Q: The target is Homologous-pairing protein 2 homolog, from Sarcopterygii.

Target sequence: MSKSKDAAATSVVLKYLNDQNRPYSAQDVFGNLQKEHGLGKTAVVKALEQLAQQGQLKEKVYGKQKIYFADQDQFSAVSDSDLKRLDSQISELSTKVQSVQQSCRQMDSGL

Starting minibinder sequence: PSSEEIAARGQAYAVILEAMDPPTSKEEVRRLVRKNRRTLERMARKDPDVARAYQGVLRMLRQ

Co-folded model of the target and the binder:
């Protein structure tokens, strides 16, 4: 029984779910962490269950599927001004992409 | 990604998950979707699973 490996797995799993801030199945978390962190599936499942029991992750069941999701209370609410700012950023990037695409078309037309 | 983008991603998924939970009324889902429309649409463009789930919520609201 290795408490230091369990603690390391718990820390890695919690950070991953908080960083990604999207729902995952235990299998998805295992698959995503296996290569870089070398965590076994049993260690990942134990970490997820422990974090959910402690209230640091949310666990939800949809039919046969169980998913884990970061606790949303730790994040600031997204306001109407934040949404407008994000929309402006998307519009600005879209305009920049269109400008580059148009320059490419002009070069092609000159051929 | 910015802290605002991380929060917005979580908010989009939280709305979708709540809409999929049977106790939530259509009127409450409609209000939540309207409030979060831009975030939902942005996340749906980035993630095909979000897009599928979001379309499922929209189909439910049209019934």

A: All structures and outcomes here are computed predictions, and real binding may differ.

Q: Can the binder mutant Y13->W out-bind the starting design?

A: Yes, by a large predicted margin. On helix 1, tryptophan rests against the same target residues as tyrosine: R22, P23 and F69. Its broader ring probably covers this patch more fully. The mutant becomes the working design.

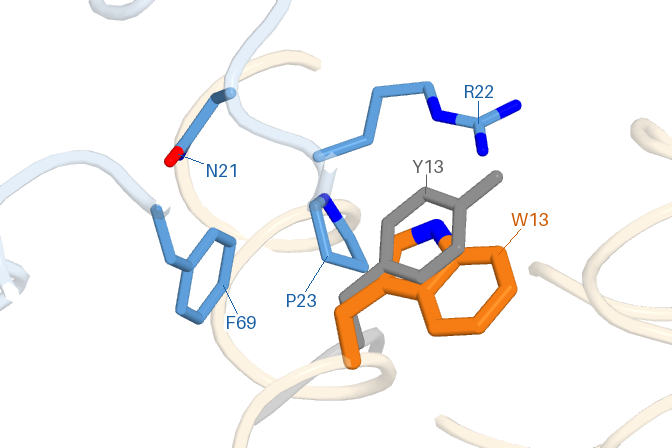
Y13->W is shown with the old side chain in gray, the new one in orange, and target N21, R22, P23 and F69 in blue. Only one of the repeated predictions is pictured each time, with dashes for its possible hydrogen bonds; the discussion ignores those that don't recur across predictions.

Q: Is binding stronger or weaker with Q11->F + L17->D?

A: Far weaker, in the prediction. Before these helix 1 substitutions, Q11 hydrogen-bonds to the backbone of target V78, while L17 lies against target P23, Y62 and F69 and bonds to Y62 through its backbone. The mutant cannot be placed reliably. A charge on that nonpolar patch is a plausible cause, but the two substitutions are not separated here.

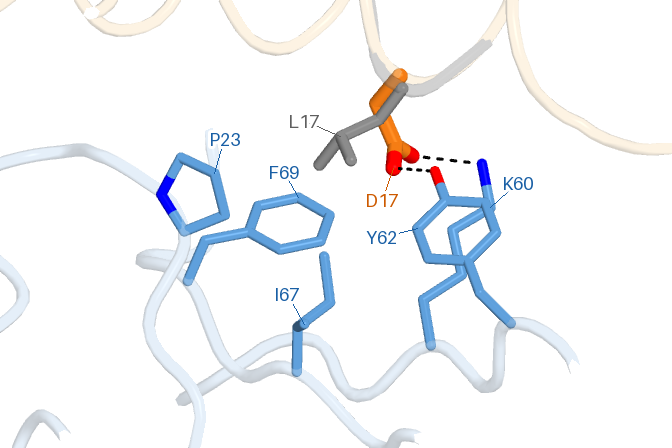
L17->D is shown with target P23, K60, Y62, I67 and F69.

Q: How does L17->F + R38->V bind compared with the working design?

A: It is predicted to bind much more weakly. Phenylalanine touches target K60, Y62, I67 and F69, but loses leucine's contact with P23 and the backbone bond to Y62. On helix 2, R38 has a salt bridge to target D80 and touches L83, whereas valine only leans on D80. Either substitution could be responsible.

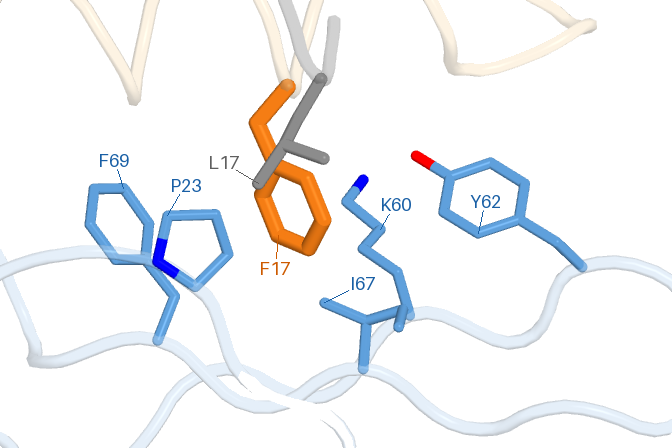
L17->F is shown among target P23, K60, Y62, I67 and F69.

Q: Does A8->F improve binding?

A: No, it is a predicted regression. Alanine on helix 1 touches target V78, and phenylalanine also reaches L83 and L86, while binder R38 loses its salt bridge to target D80. The ring may crowd the neighbouring interface despite adding nonpolar contact.

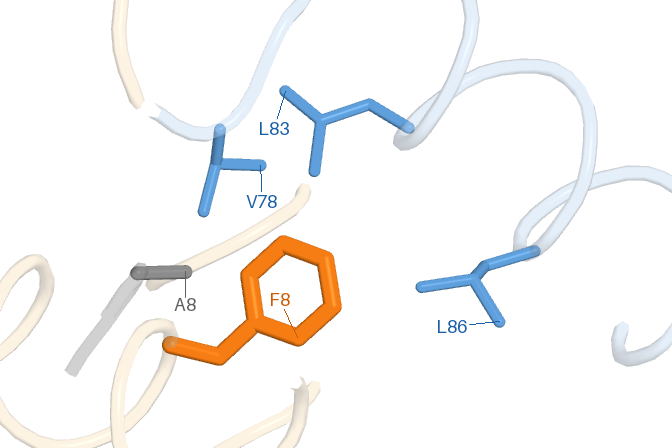
A8->F is shown beside target V78, L83 and L86.

Q: Can E4->L out-bind the working design?

A: No, the prediction is a tie. This helix 1 glutamate pairs with target R85 but sits near the like-charged D82. Leucine instead nestles against target V78, D82 and L86, apparently an even trade. E4 stays.

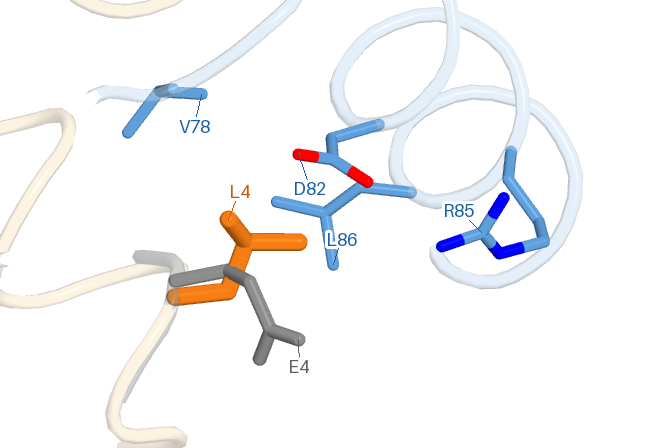
E4->L is shown with target V78, D82, R85 and L86.

Q: Which word fits the binding of G10->V + R38->N, stronger or weaker?

A: Weaker, by a wide computed margin. Beforehand, G10 on helix 1 just grazes target N21, F69 and Q72, and binder R38 pairs with target D80. No dependable bound arrangement emerges for the mutant. Valine may not fit where glycine does, though asparagine could also contribute.

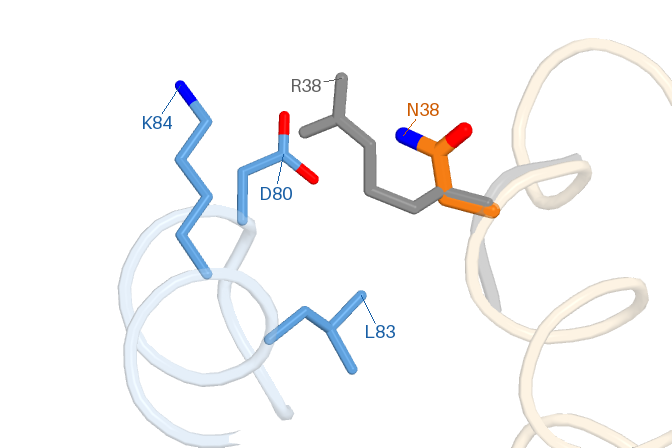
R38->N is overlaid on the earlier design's pose, near target D80, L83 and K84.

Q: How does R38->Y compare with the working design?

A: It is expected to bind more tightly. Arginine pairs with target D80 and touches L83, but brings its positive charge close to K84. Tyrosine lies against all three and hydrogen-bonds to target D87, and the backbones of binder R37 and Y38 bond to target D80. Binder A8 shifts from target V78 to L83, and binder E4 leaves target D82 and R85 for L86. Better packing, new hydrogen bonding and less repulsion probably outweigh the lost salt bridges. Y38 joins W13 in the working design.

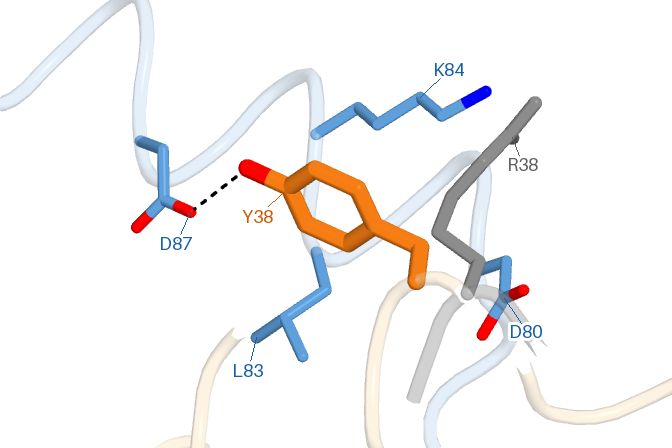
R38->Y is shown with target D80, L83, K84 and D87.

Q: Is I6->M an improvement?

A: No, predicted binding is neither better nor worse. Either helix 1 residue touches target N21 and F75 and bonds to N21 through its backbone, which may explain the tolerance. Binder R9 shifts its packing from target Q20 to N21. I6 stays.

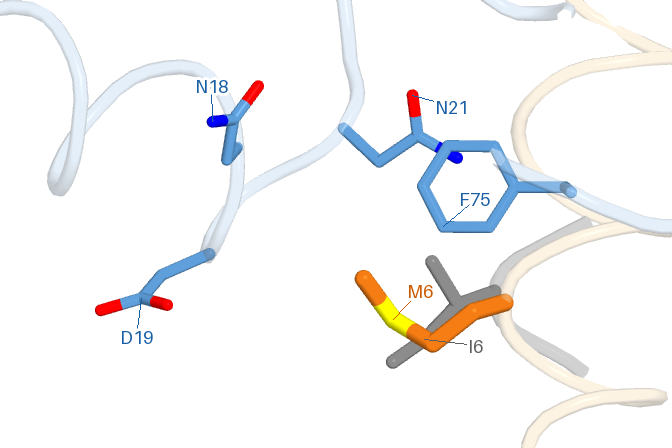
I6->M is shown near target N18, D19, N21 and F75.

Q: Can E4->A + R9->K beat the working design?

A: No, they are predicted to tie. On helix 1, alanine only brushes target V78 and L86, where glutamate rests against L86. Lysine preserves arginine's contact with target Q20 and the hydrogen bond to its backbone, and also touches target R22. Neither substitution is kept.

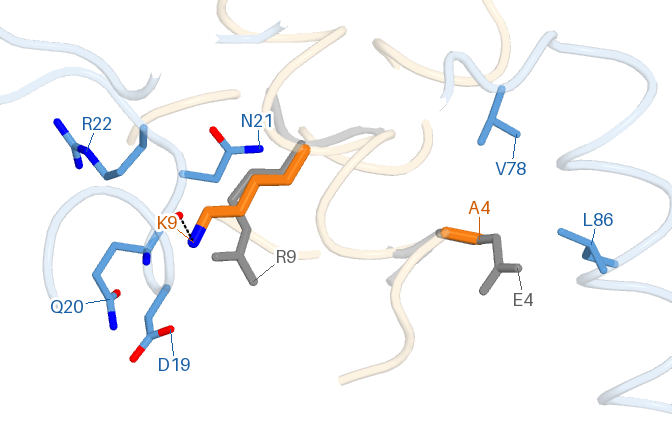
E4->A + R9->K is shown with target D19, Q20, N21, R22, V78 and L86.

Q: Is binding stronger or weaker with Q11->F alone?

A: Neither; it is modelled as about equal. The hydrogen bond to the backbone of target V78 disappears, the ring only skims Q72 and V78, and binder E4 leaves target L86. This tolerance points to L17->D as the likelier problem in the earlier pair, although the working design has changed since. Q11 stays.

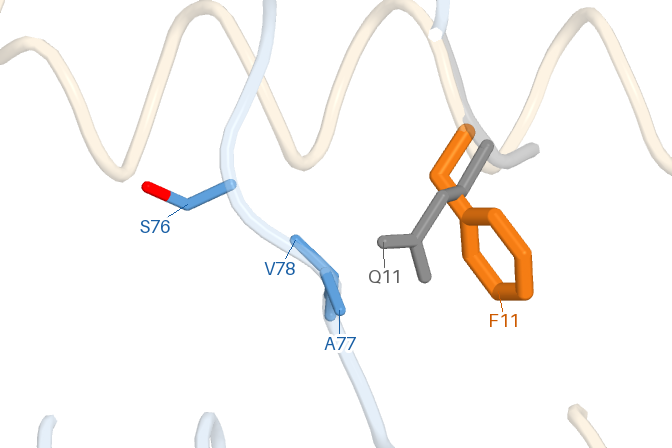
Q11->F is shown beside target S76, A77 and V78.

Q: How does W13->F + N36->E bind relative to the working design?

A: Far more weakly, according to the prediction. Phenylalanine keeps target R22 and P23 but no longer reaches F69. On helix 2, N36 has a faint contact with target D80, and glutamate finds no lasting partner. Binder R37 and Y38 lose their backbone bonds to D80, and binder R9 its packing against target Q20. A smaller ring or an acid near D80 could each be costly.

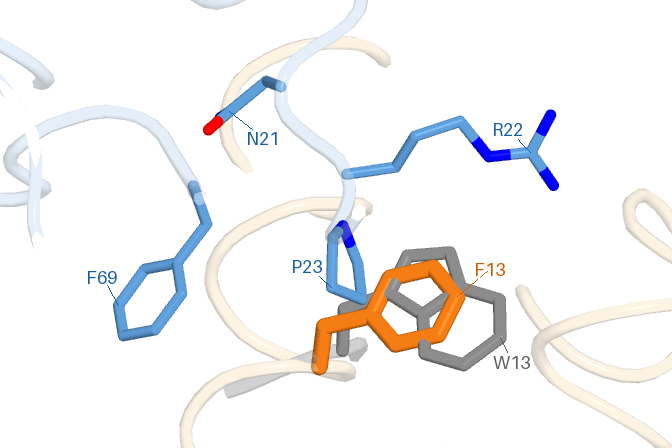
W13->F is shown with target N21, R22, P23 and F69.

Q: Does Q11->E make for better binding?

A: No, expected binding is about the same. Glutamate retains the bond to the backbone of target V78. Binder E5 approaches the like-charged target D87, binder E4 leaves target L86, and the backbone bonds from binder R37 and Y38 to target D80 vanish, suggesting that those bonds are dispensable. Q11 stays again.

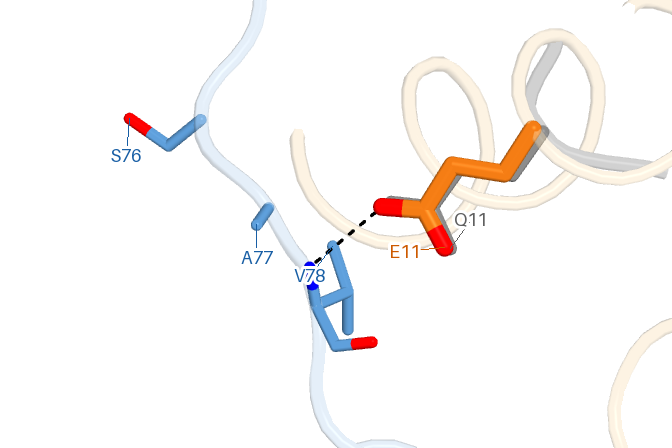
Q11->E is shown beside target S76, A77 and V78.

Q: Can the binder mutant P23->R + M43->Q out-bind the working design?

A: Yes, it is predicted to. Neither position, 23 in a loop or 43 on helix 2, holds a lasting contact with the target before or after. Binder L17 gains contact with target I67, while binder E4 leaves target L86 and binder R37 and Y38 lose their backbone bonds to target D80. These contacts do not clearly explain the gain, and neither substitution can be credited alone. Both enter the working design.

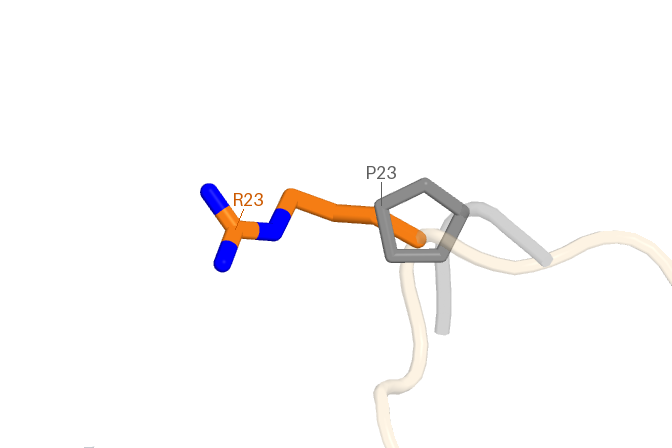
The binder's P23->R is shown with no target residue close enough to draw.

Q: Stronger or weaker binding for A7->T?

A: Neither, as far as the prediction goes. Alanine on helix 1 touches target F75, and threonine adds V78, but binder R9 loses a hydrogen bond to the backbone of target D19. The changes may cancel, and A7 stays.

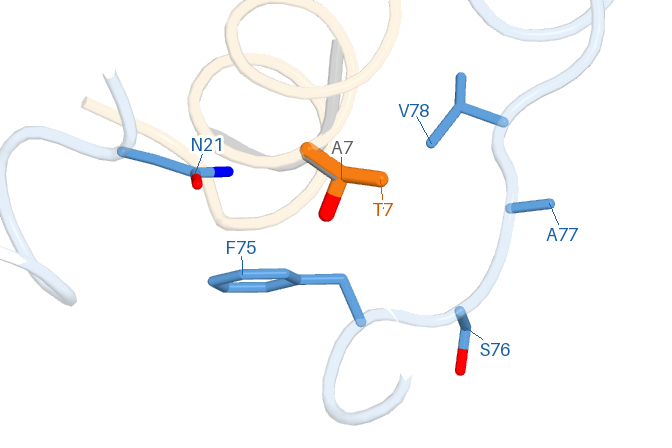
A7->T is shown with target N21, F75, S76, A77 and V78.

Q: How does E18->D bind by comparison?

A: It is modelled to bind much as the working design does. Glutamate on helix 1 hardly reaches target Y62. Aspartate forms a salt bridge with target K60, which binder L17 now touches too, but binder D21 loses its own bridge to K60. One acid seems to stand in for another. E18 stays.

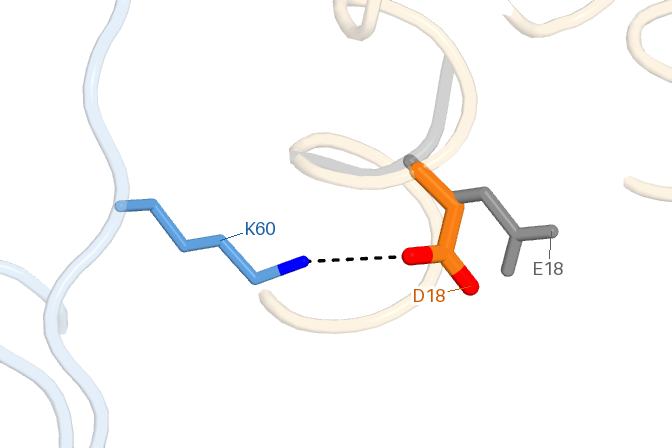
E18->D is shown next to target K60.

Q: Is the binder's D21->N an improvement?

A: No, computed binding is about unchanged. The loop aspartate touches target K60 and forms a salt bridge with it, whereas asparagine only grazes target Y62. Binder L17 gains contact with K60, so either that compensates or the bridge contributes little. D21 stays.

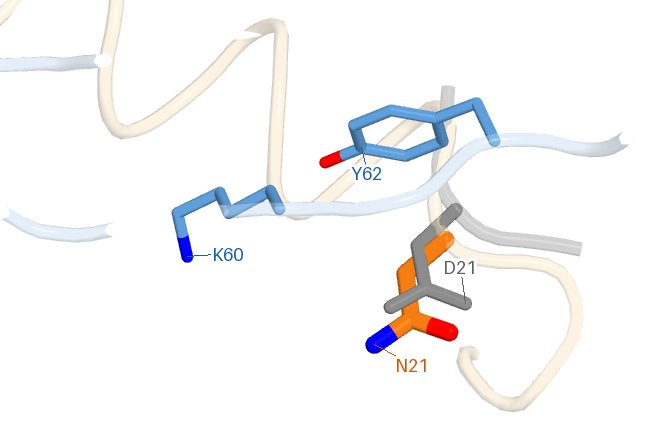
D21->N is shown with target K60 and Y62.

Q: Can G10->S out-bind the working design?

A: No, it falls far short in the prediction. Glycine sits just within reach of target N21, F69 and Q72, and with serine the binder has no trustworthy placement. Together with the earlier valine mutant, this suggests that the helix passes too close to the target to fit even a small polar side chain. G10 stays.

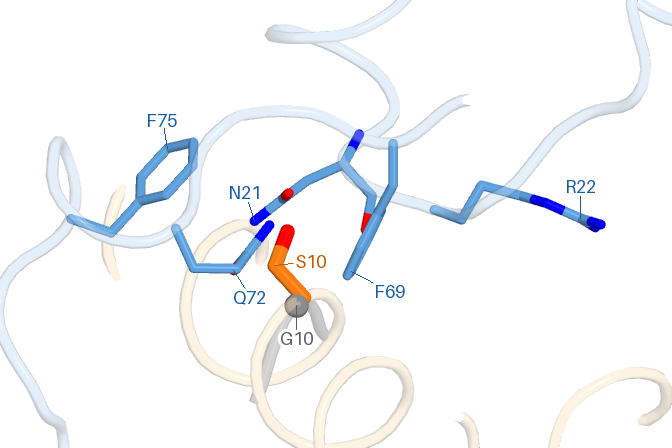
G10->S is overlaid on the earlier design's pose, near target N21, R22, F69, Q72 and F75.

Q: Which design ranks best overall?

A: The one carrying Y13->W + P23->R + R38->Y + M43->Q. It is predicted to bind far better than the start, and its interface is modelled with confidence.

Final sequence: PSSEEIAARGQAWAVILEAMDPRTSKEEVRRLVRKNRYTLERQARKDPDVARAYQGVLRMLRQ

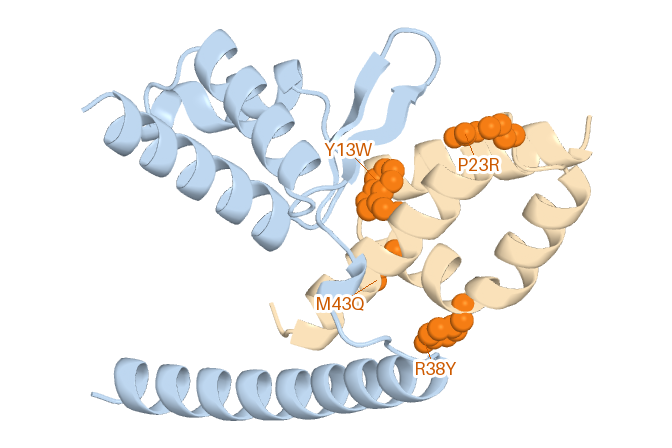
The final complex shows the target in pale blue and the binder in pale orange, with side chains that differ from the start as orange spheres.

Q: What does this target want from a binder?

A: The predictions favor a close fit along helix 1: tryptophan at 13 against target R22, P23 and F69, leucine at 17 against target P23, Y62, I67 and F69, and glycine at 10. On helix 2 they favor tyrosine at 38, lying along target D80 and K84 and hydrogen-bonding to D87. They also favor binder R23 and Q43 together, for reasons that remain unclear.

They disfavor serine at 10 and a bulky ring at 8. Valine at 10, phenylalanine at 13, aspartate or phenylalanine at 17, glutamate at 36, and valine or asparagine at 38 are also suspect, though each appears only in a paired substitution. Binder positions 4, 6, 7, 9, 11, 18 and 21 each accept some change without a predicted gain, so a new contact or salt bridge there is not in itself a sign of a better design.